The starting design is an 84-residue helical minibinder against the putative septation protein SpoVG from Bacillota.

Target sequence: MNVTDVKIRKMNTIGPVKAIASVTIDNEFVIHEVKVVEGPNGIFVAMPSRRTADGKYRDIAHPVSPEARALVTGIVLETYERAKSSLLSSVGI

Starting design: GLPSAAQIVTIFNLTFNLIMRRLGKSMDDYDALANIYIGILDFVEKQASKDPKRALSVIKEIASMSIKELFKFFVELEKELDNQ

Predicted starting complex, target first:
Amino acid sequence: MNVTDVKIRKMNTIGPVKAIASVTIDNEFVIHEVKVVEGPNGIFVAMPSRRTADGKYRDIAHPVSPEARALVTGIVLETYERAKSSLLSSVGI
Amino acid sequence: GLPSAAQIVTIFNLTFNLIMRRLGKSMDDYDALANIYIGILDFVEKQASKDPKRALSVIKEIASMSIKELFKFFVELEKELDNQ
């Protein structure tokens, strides 16, 4: 399994959800609404989720293995950091 | 004078950072709050230029809400947008 593209759809460096991304797997499958989230204890990647009848949120797509999770998380975060650095360079910060 | 639309969105984001710190105690809480945030942000962004007083009132109301209250409020805001 290869992550073949990550597209930052929306970026907001001030709020708790820093970015929303689309992740393309093997040039054949896309997962939308992958989120870069900053909580009190650091930045993490949240998979798209949906509210269930019991009022809880459940992931509608997620990596199954630890290796797949590390790959998706790593590339999404790397893409976010590159996009953030490019934005900061463009405004002279 | 009233804040600009960009300033209102900034105020909302800073407010929601504080909400996340106050309420985010588990990964399930972070998931729920992130989804609620996106929904309320959609409302605030759409209102910030059209009705900045309504956008600011939303920011004021959410500041002290629980996750359950935020969820119910988000559902009500979705209905409000659908009726516009």
């Amino acid at each position: 399994m290869n992550v073949t593209d990550v597209k930052i759809r929306k970026m907001n460096t001030i709020g708790p959800v820093k970015a929303i991304a689309s992740v393309t797997i093997d040039n054949e499958f896309v997962i939308h609404e992958v989120k870069v989230v900053e909580g009190p204890n650091g930045i993490f990647v949240a998979m798209p989720s949906r509210r269930t009848a019991d009022g809880k949120y459940r992931d509608i797509a997620h990596p199954v293995s630890p290796e797949a999770r590390a790959l998706v998380t790593g590339i999404v975060l790397e893409t976010y950091e590159r996009a953030k650095s490019s934005l900061l360079s463009s405004v002279g910060i | 004078g009233l804040p600009s639309a960009a300033q209102i969105v900034t105020i909302f984001n800073l407010t929601f950072n504080l909400i996340m710190r106050r309420l985010g105690k588990s990964m399930d809480d972070y998931d729920a709050l992130a989804n609620i945030y996106i929904g309320i942000l959609d409302f605030v962004e759409k209102q910030a230029s059209k009705d900045p007083k309504r956008a600011l009132s939303v920011i004021k109301e959410i500041a002290s809400m629980s996750i359950k209250e935020l969820f119910k409020f988000f559902v009500e805001l979705e209905k409000e947008l659908d009726n516009q």

Binder helix 1 lies along the target's I14–V17 loop, with hydrogen bonds from binder N13 to target N12 and from binder N17 to the backbone of target I14. Helix 2 crosses the target's strands, meeting K35, F44, S49 and Y57, and helix 4 rests its F71 against target R51. All structures and outcomes here are computed, not measured, so real binding may differ. Each candidate is compared with the parent sequence, meaning the best design up to that point.

## Candidate 1: E45Y

Binder E45, on helix 2, forms a salt bridge with target K10. With E45Y on the binder, predicted binding is down against the parent sequence. The variant cannot be placed reliably on the target, so the tyrosine's contacts are unknown. A neutral ring cannot pair with lysine as a carboxylate does, which probably accounts for the loss. E45 stays.

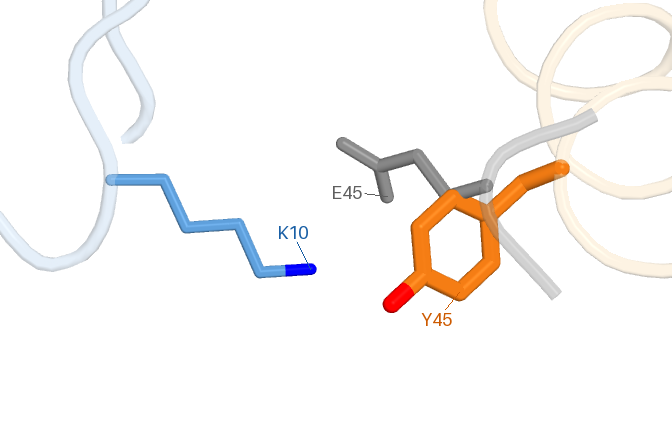
Binder mutation E45Y beside target K10, with the old side chain in gray, the new one in orange and the target in blue. Here and below, any dashes link polar atoms that lie close in one sampled model; the text counts only contacts that most of the models share.

## Candidate 2: A34L

Binder A34, on helix 2, sits against target K35. The likely effect of A34L is that binding gets much weaker. No dependable bound arrangement emerges. Alanine's methyl group lets a helix lie close to a sheet, and the branched leucine may hold the two apart. The mutation is dropped.

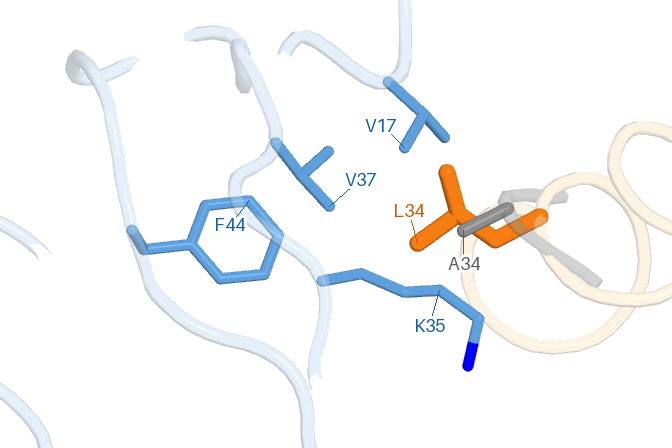
Binder mutation A34L with target V17, K35, V37 and F44.

## Candidate 3: N13T

Binder N13 hydrogen-bonds to target N12 and lies against target I14 and G15. Given N13T, the model would expect greatly diminished binding. The complex is too uncertain to read contacts from. Threonine is also polar, but it is shorter and branches next to the backbone, so it may neither reach as far nor fit as closely against the loop. The parent sequence keeps N13.

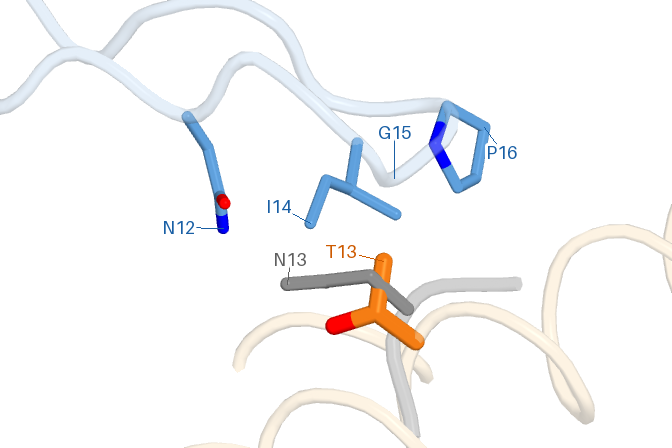
Binder mutation N13T with target N12, I14, G15 and P16.

## Candidate 4: N17Y

Binder N17, a turn further along helix 1, hydrogen-bonds to the backbone of target I14 and touches target G15. Binding-wise, the N17Y variant is predicted to be severely impaired. Its position on the target is unresolved. A compact amide suits exposed loop backbone, and the much longer tyrosine probably cannot make the same bond. N17 is retained.

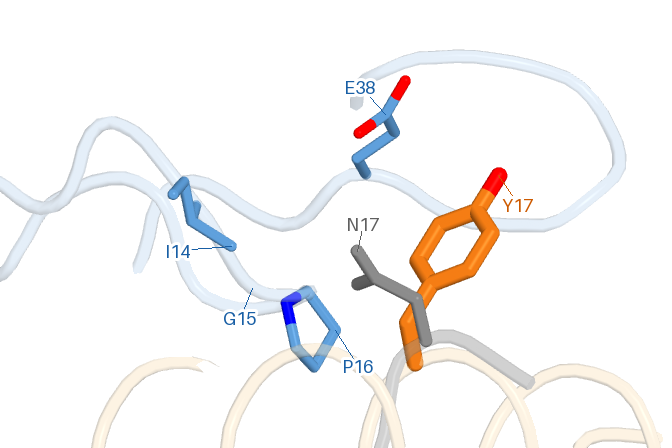
Binder mutation N17Y with target I14, G15, P16 and E38.

## Candidate 5: F74N

Binder F74, on helix 4, only grazes target R51 and Y57. With F74N on the binder, predicted binding is up by a large margin over the parent sequence.

N74 hydrogen-bonds to target Y57, and new contacts form around it: binder I36 meets target Y57, binder F71 reaches target G55, and binder V75 lies against target R51. The bulky phenyl ring may have been holding this side of the interface open, with the smaller, polar asparagine letting its neighbors settle in. F74N is carried forward.

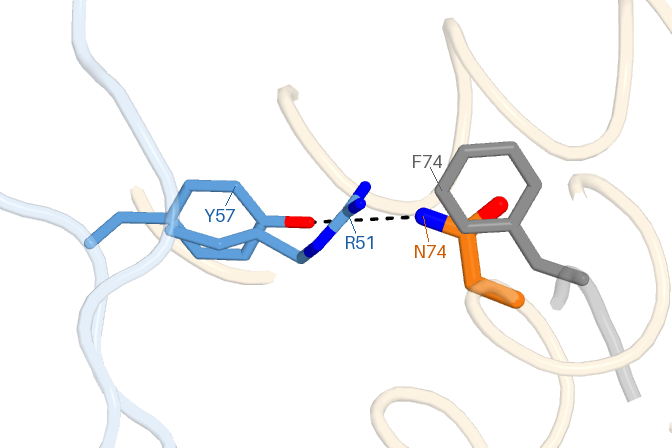
Binder mutation F74N with target R51 and Y57.

## Candidate 6: R21K/Y30Q

Binder R21, on helix 1, has no consistent contact with the target, while binder Y30, on helix 2, covers target G39, P40 and F44. The likely effect of R21K/Y30Q is that binding gets stronger.

K21 just brushes target P40, and Q30 keeps the contacts with target P40 and F44. Binder M20 now reaches target P40 too, and binder F71 meets target K56. A slimmer glutamine may let the target's P40 loop approach helix 1, but neither mutation is tested alone, so the gain belongs to the pair. Both enter the parent sequence.

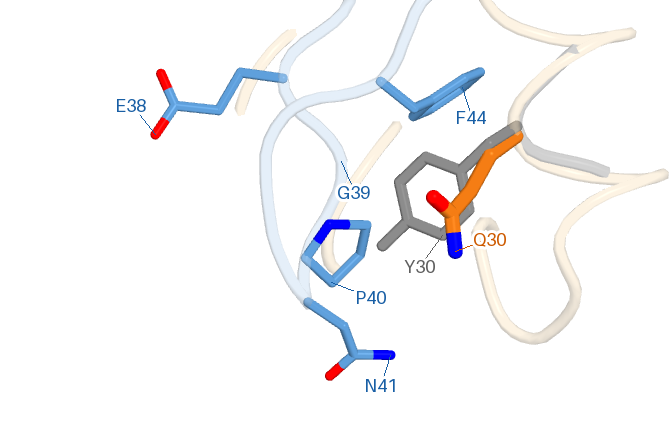
Binder mutation Y30Q with target E38, G39, P40, N41 and F44.

## Candidate 7: I36M/Y37V

On helix 2, binder I36 leans on target Y57, and binder Y37 hydrogen-bonds to target N12 while lying over target P16 and V17. Given I36M/Y37V, the model would expect sharply diminished binding. It offers no trustworthy placement for this variant. Valine has neither the ring to cover the loop nor the hydroxyl to make the bond, which is a plausible cause, although the methionine may contribute. Neither mutation is kept.

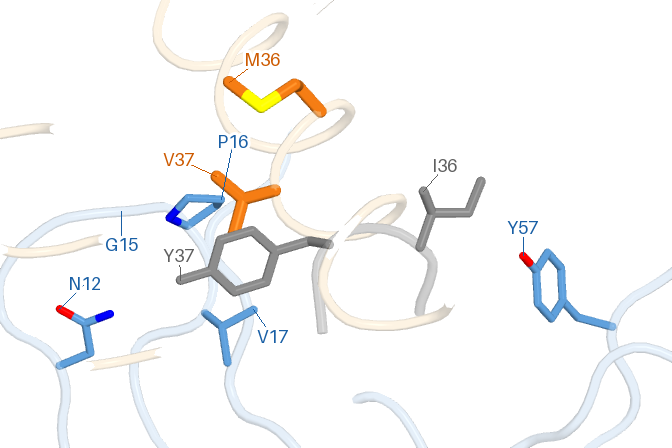
Binder mutations I36M/Y37V with target N12, G15, P16, V17 and Y57.

## Candidate 8: D31K

Binder D31, on helix 2, holds its negative charge near that of target D59. With D31K on the binder, computed binding is up against the parent sequence.

K31 lies against target F44, and binder M20 gains contact with target G39. The benefit probably comes from removing the repulsion and giving the aromatic ring a long aliphatic chain to rest on, as no salt bridge to target D59 appears. The hydrogen bond from binder N74 to target Y57 is lost, which suggests that it is dispensable. D31K joins the parent sequence.

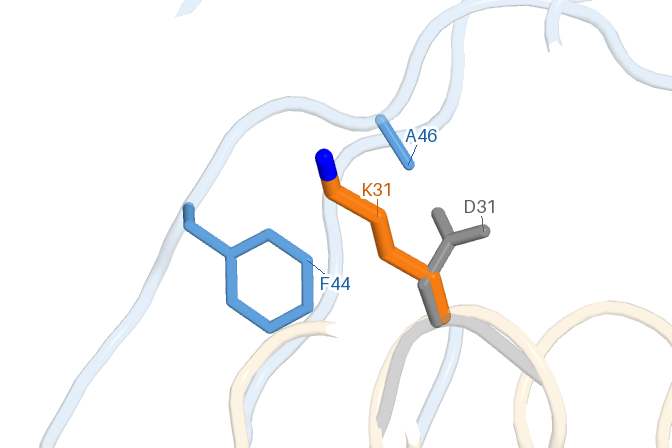
Binder mutation D31K with target F44 and A46.

## Candidate 9: A32E

Binder A32, on helix 2, now makes only glancing contact with target Y57. Binding-wise, the A32E variant is predicted to be essentially unchanged.

E32 lies along target K56 and Y57 and hydrogen-bonds to the latter's backbone. Hydrogen bonds also form from binder N35 to target K35 and from binder N74 to target Y57. However, binder M20 leaves target G39 and binder I36 leaves target Y57, so lost packing may cancel the polar gains. A32 stays.

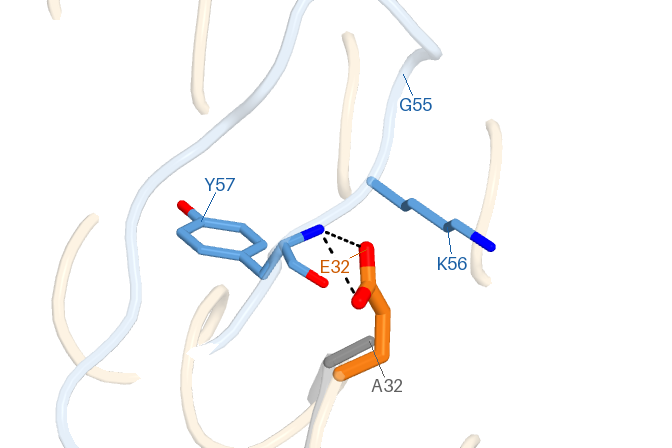
Binder mutation A32E with target G55, K56 and Y57.

## Candidate 10: F71Y/V75D

On helix 4, binder F71 contacts target R51, G55 and Y57, and binder V75 rests on target R51. The likely effect of F71Y/V75D is that binding gets weaker.

Y71 still meets target R51 and Y57 and hydrogen-bonds to the backbone of target G55, while D75 forms a salt bridge with target R51. Binder E78 loses its own salt bridge to that arginine, and binder I36 parts from target Y57. The pair seems to swap one ion pair for another at the cost of nonpolar packing, though each mutation's share is unknown. Both are dropped.

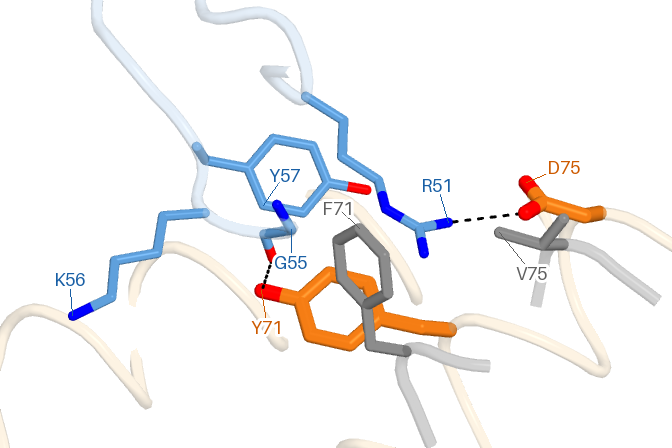
Binder mutations F71Y/V75D with target R51, G55, K56 and Y57.

## Candidate 11: F16V

Binder F16, on helix 1, lies against target P16. Given F16V, the model would expect diminished binding. The valine still touches the proline, so no lost partner explains the result. Aromatic rings pair well with proline, and the smaller side chain probably covers it less fully. The parent sequence keeps F16.

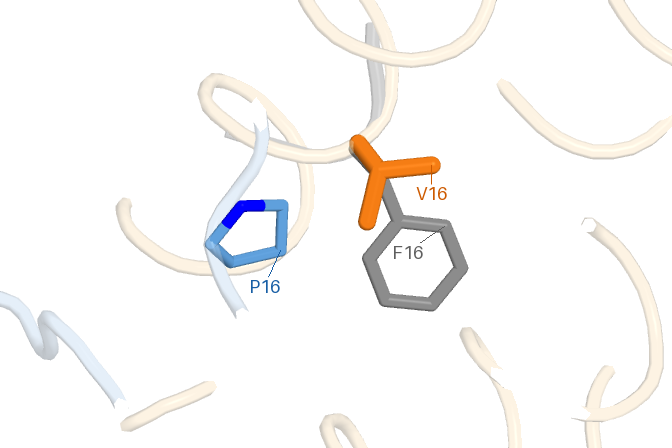
Binder mutation F16V with target P16.

## Candidate 12: N17Y

N17Y returns on the updated parent sequence, where binder N17 still bonds to the backbone of target I14 and touches target G15. Binding-wise, the variant is predicted to be impaired.

This time its contacts can be read. Y17 lies against target P16 and E38 and hydrogen-bonds to the glutamate, while binder M20 loses target G39. Tyrosine loses in both backgrounds, which suggests that its new contacts do not make up for asparagine's hold on the loop backbone. N17 stays.

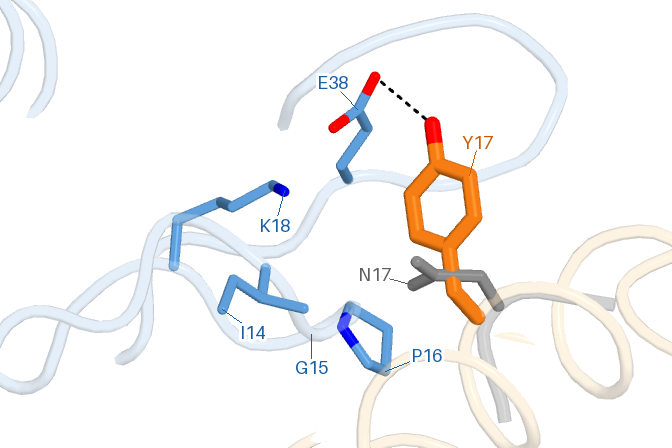
Binder mutation N17Y with target I14, G15, P16, K18 and E38.

## Candidate 13: I38M

Binder I38, on helix 2, now contacts target V17. With I38M on the binder, predicted binding is about flat against the parent sequence. M38 keeps that contact and extends to target I20 and K35. The cost of ordering a more flexible side chain may offset its wider reach. I38 is retained.

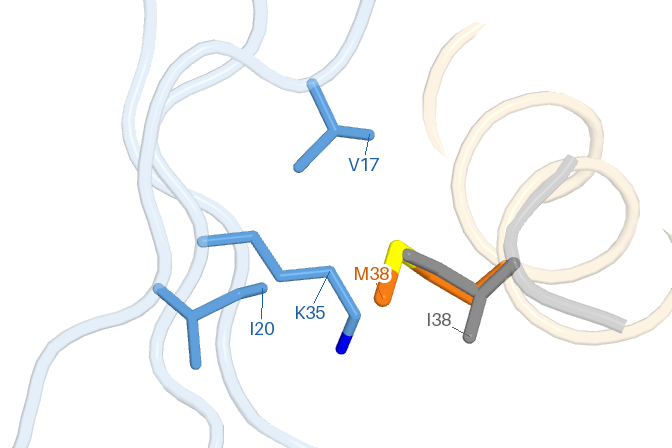
Binder mutation I38M with target V17, I20 and K35.

## Candidate 14: A34F/F71L

Binder A34 now sits against target V37, and binder F71 against target R51, G55 and Y57. The likely effect of A34F/F71L is that binding gets much weaker.

F34 touches target V17, K35, V37, F44 and A46, but the binder shifts and L71 has no lasting contact. The backbones of binder G24 and K25 hydrogen-bond to target N41, and binder M27 meets target G42. Meanwhile, binder F16 leaves target P16, and binder M20 leaves target G39 and P40. As with A34L, bulk at position 34 probably disturbs the seating of helix 2, though losing the ring at 71 may also matter. Neither mutation is kept.

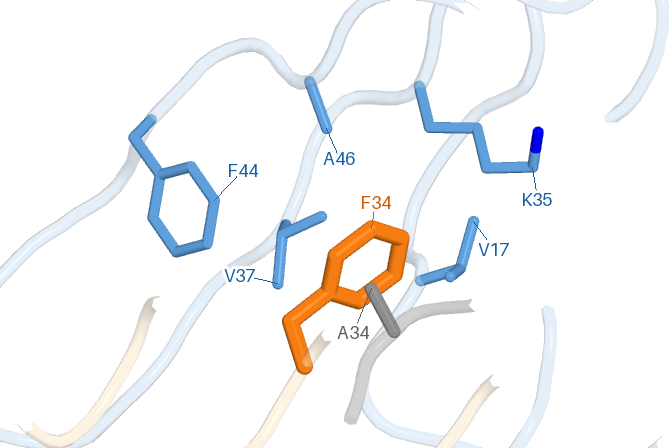
Binder mutation A34F with target V17, K35, V37, F44 and A46.

## Candidate 15: F16L/E78G

Binder F16 covers target P16, and binder E78, on helix 4, forms a salt bridge with target R51. Given F16L/E78G, the model would expect greatly diminished binding.

L16 still touches the proline, but G78 makes no stable contact. Along helix 2, binder A32, A34 and I38 pick up target Y57, K35 and I20, respectively. Binder I36 loses target Y57, and binder Y37 loses both its hydrogen bond to target N12 and its contact with target P16. Glycine removes the charge and may loosen helix 4, while leucine may cover the proline less well, but the effects cannot be separated. The parent sequence stands.

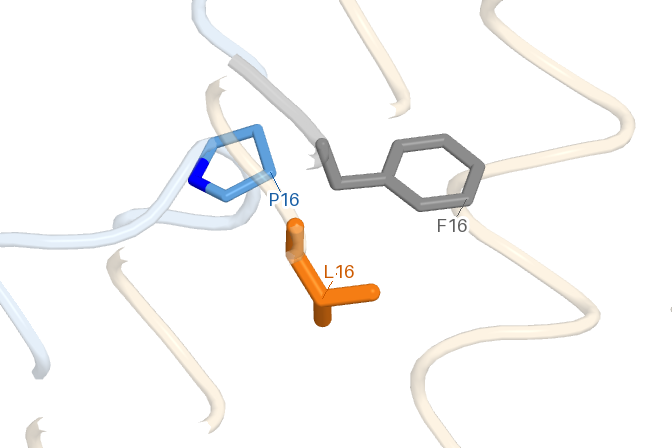
Binder mutation F16L with target P16.

## Candidate 16: M20F/F71E

Binder M20, on helix 1, spans target P16, G39 and P40, while binder F71 rests on target R51, G55 and Y57. Binding-wise, the M20F/F71E variant is predicted to be impaired.

F20 meets target P16, V37 and G39 but no longer P40, and E71 only skims target G55 and Y57, without a salt bridge to target R51. Lost aromatic packing at 71 is a plausible cause, and a rigid ring at 20 may also fit between the loops less well. Both mutations are dropped.

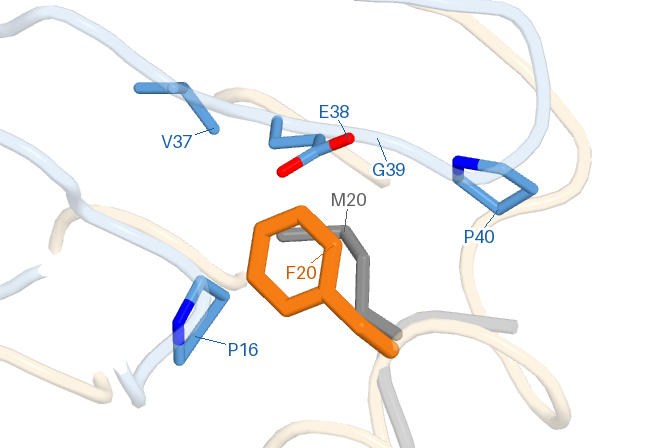
Binder mutation M20F with target P16, V37, E38, G39 and P40.

## The resulting design

The best design overall carries R21K/Y30Q/D31K/F74N. It is predicted to bind far better than the starting design, and its interface is modelled with confidence.

Final sequence: GLPSAAQIVTIFNLTFNLIMKRLGKSMDDQKALANIYIGILDFVEKQASKDPKRALSVIKEIASMSIKELFKFNVELEKELDNQ

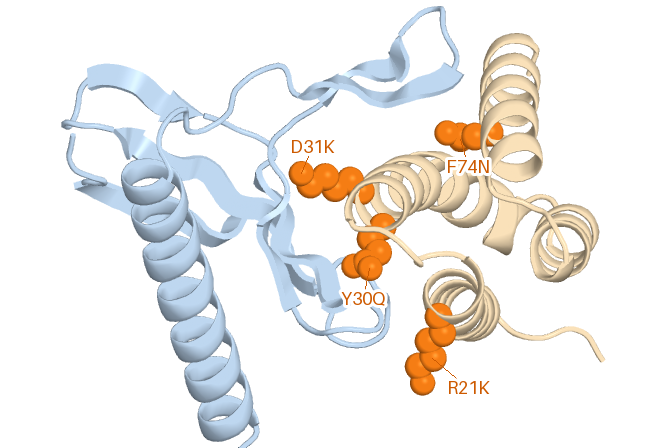
The whole final complex, with the target in pale blue, the binder in pale orange and the side chains that differ from the start as orange spheres.

## What this target wants

Around the target's N12 and I14–V17 loop, the predictions favor asparagines at binder positions 13 and 17, the latter bonding to loop backbone, and an aromatic ring at 16 against target P16. They also favor keeping binder Y37, which bonds to target N12, and a flexible M20 reaching toward target P40, although those two are changed only in paired mutations.

Across the target's strands, the predictions favor a small residue at binder position 34, lysine over aspartate at 31 near target D59, and glutamate at 45 opposite target K10. Binder Q30 and K21 are favored together. Position 38 accepts isoleucine or methionine, and position 32 alanine or glutamate.

At target R51 and Y57, the largest predicted gain comes from asparagine in place of phenylalanine at binder position 74. The preferred arrangement surrounds this patch with nonpolar binder I36, F71 and V75 and a salt bridge from binder E78, though the evidence for these also comes from paired mutations.

The predictions argue against bulk at binder positions 17, 34 and 74, against shrinking the aromatic residues at 16, 37 and 71, and against giving up existing salt bridges. Extra contacts alone are a poor guide, since several candidates add hydrogen bonds while displacing established packing, and their predicted binding is no better or is worse.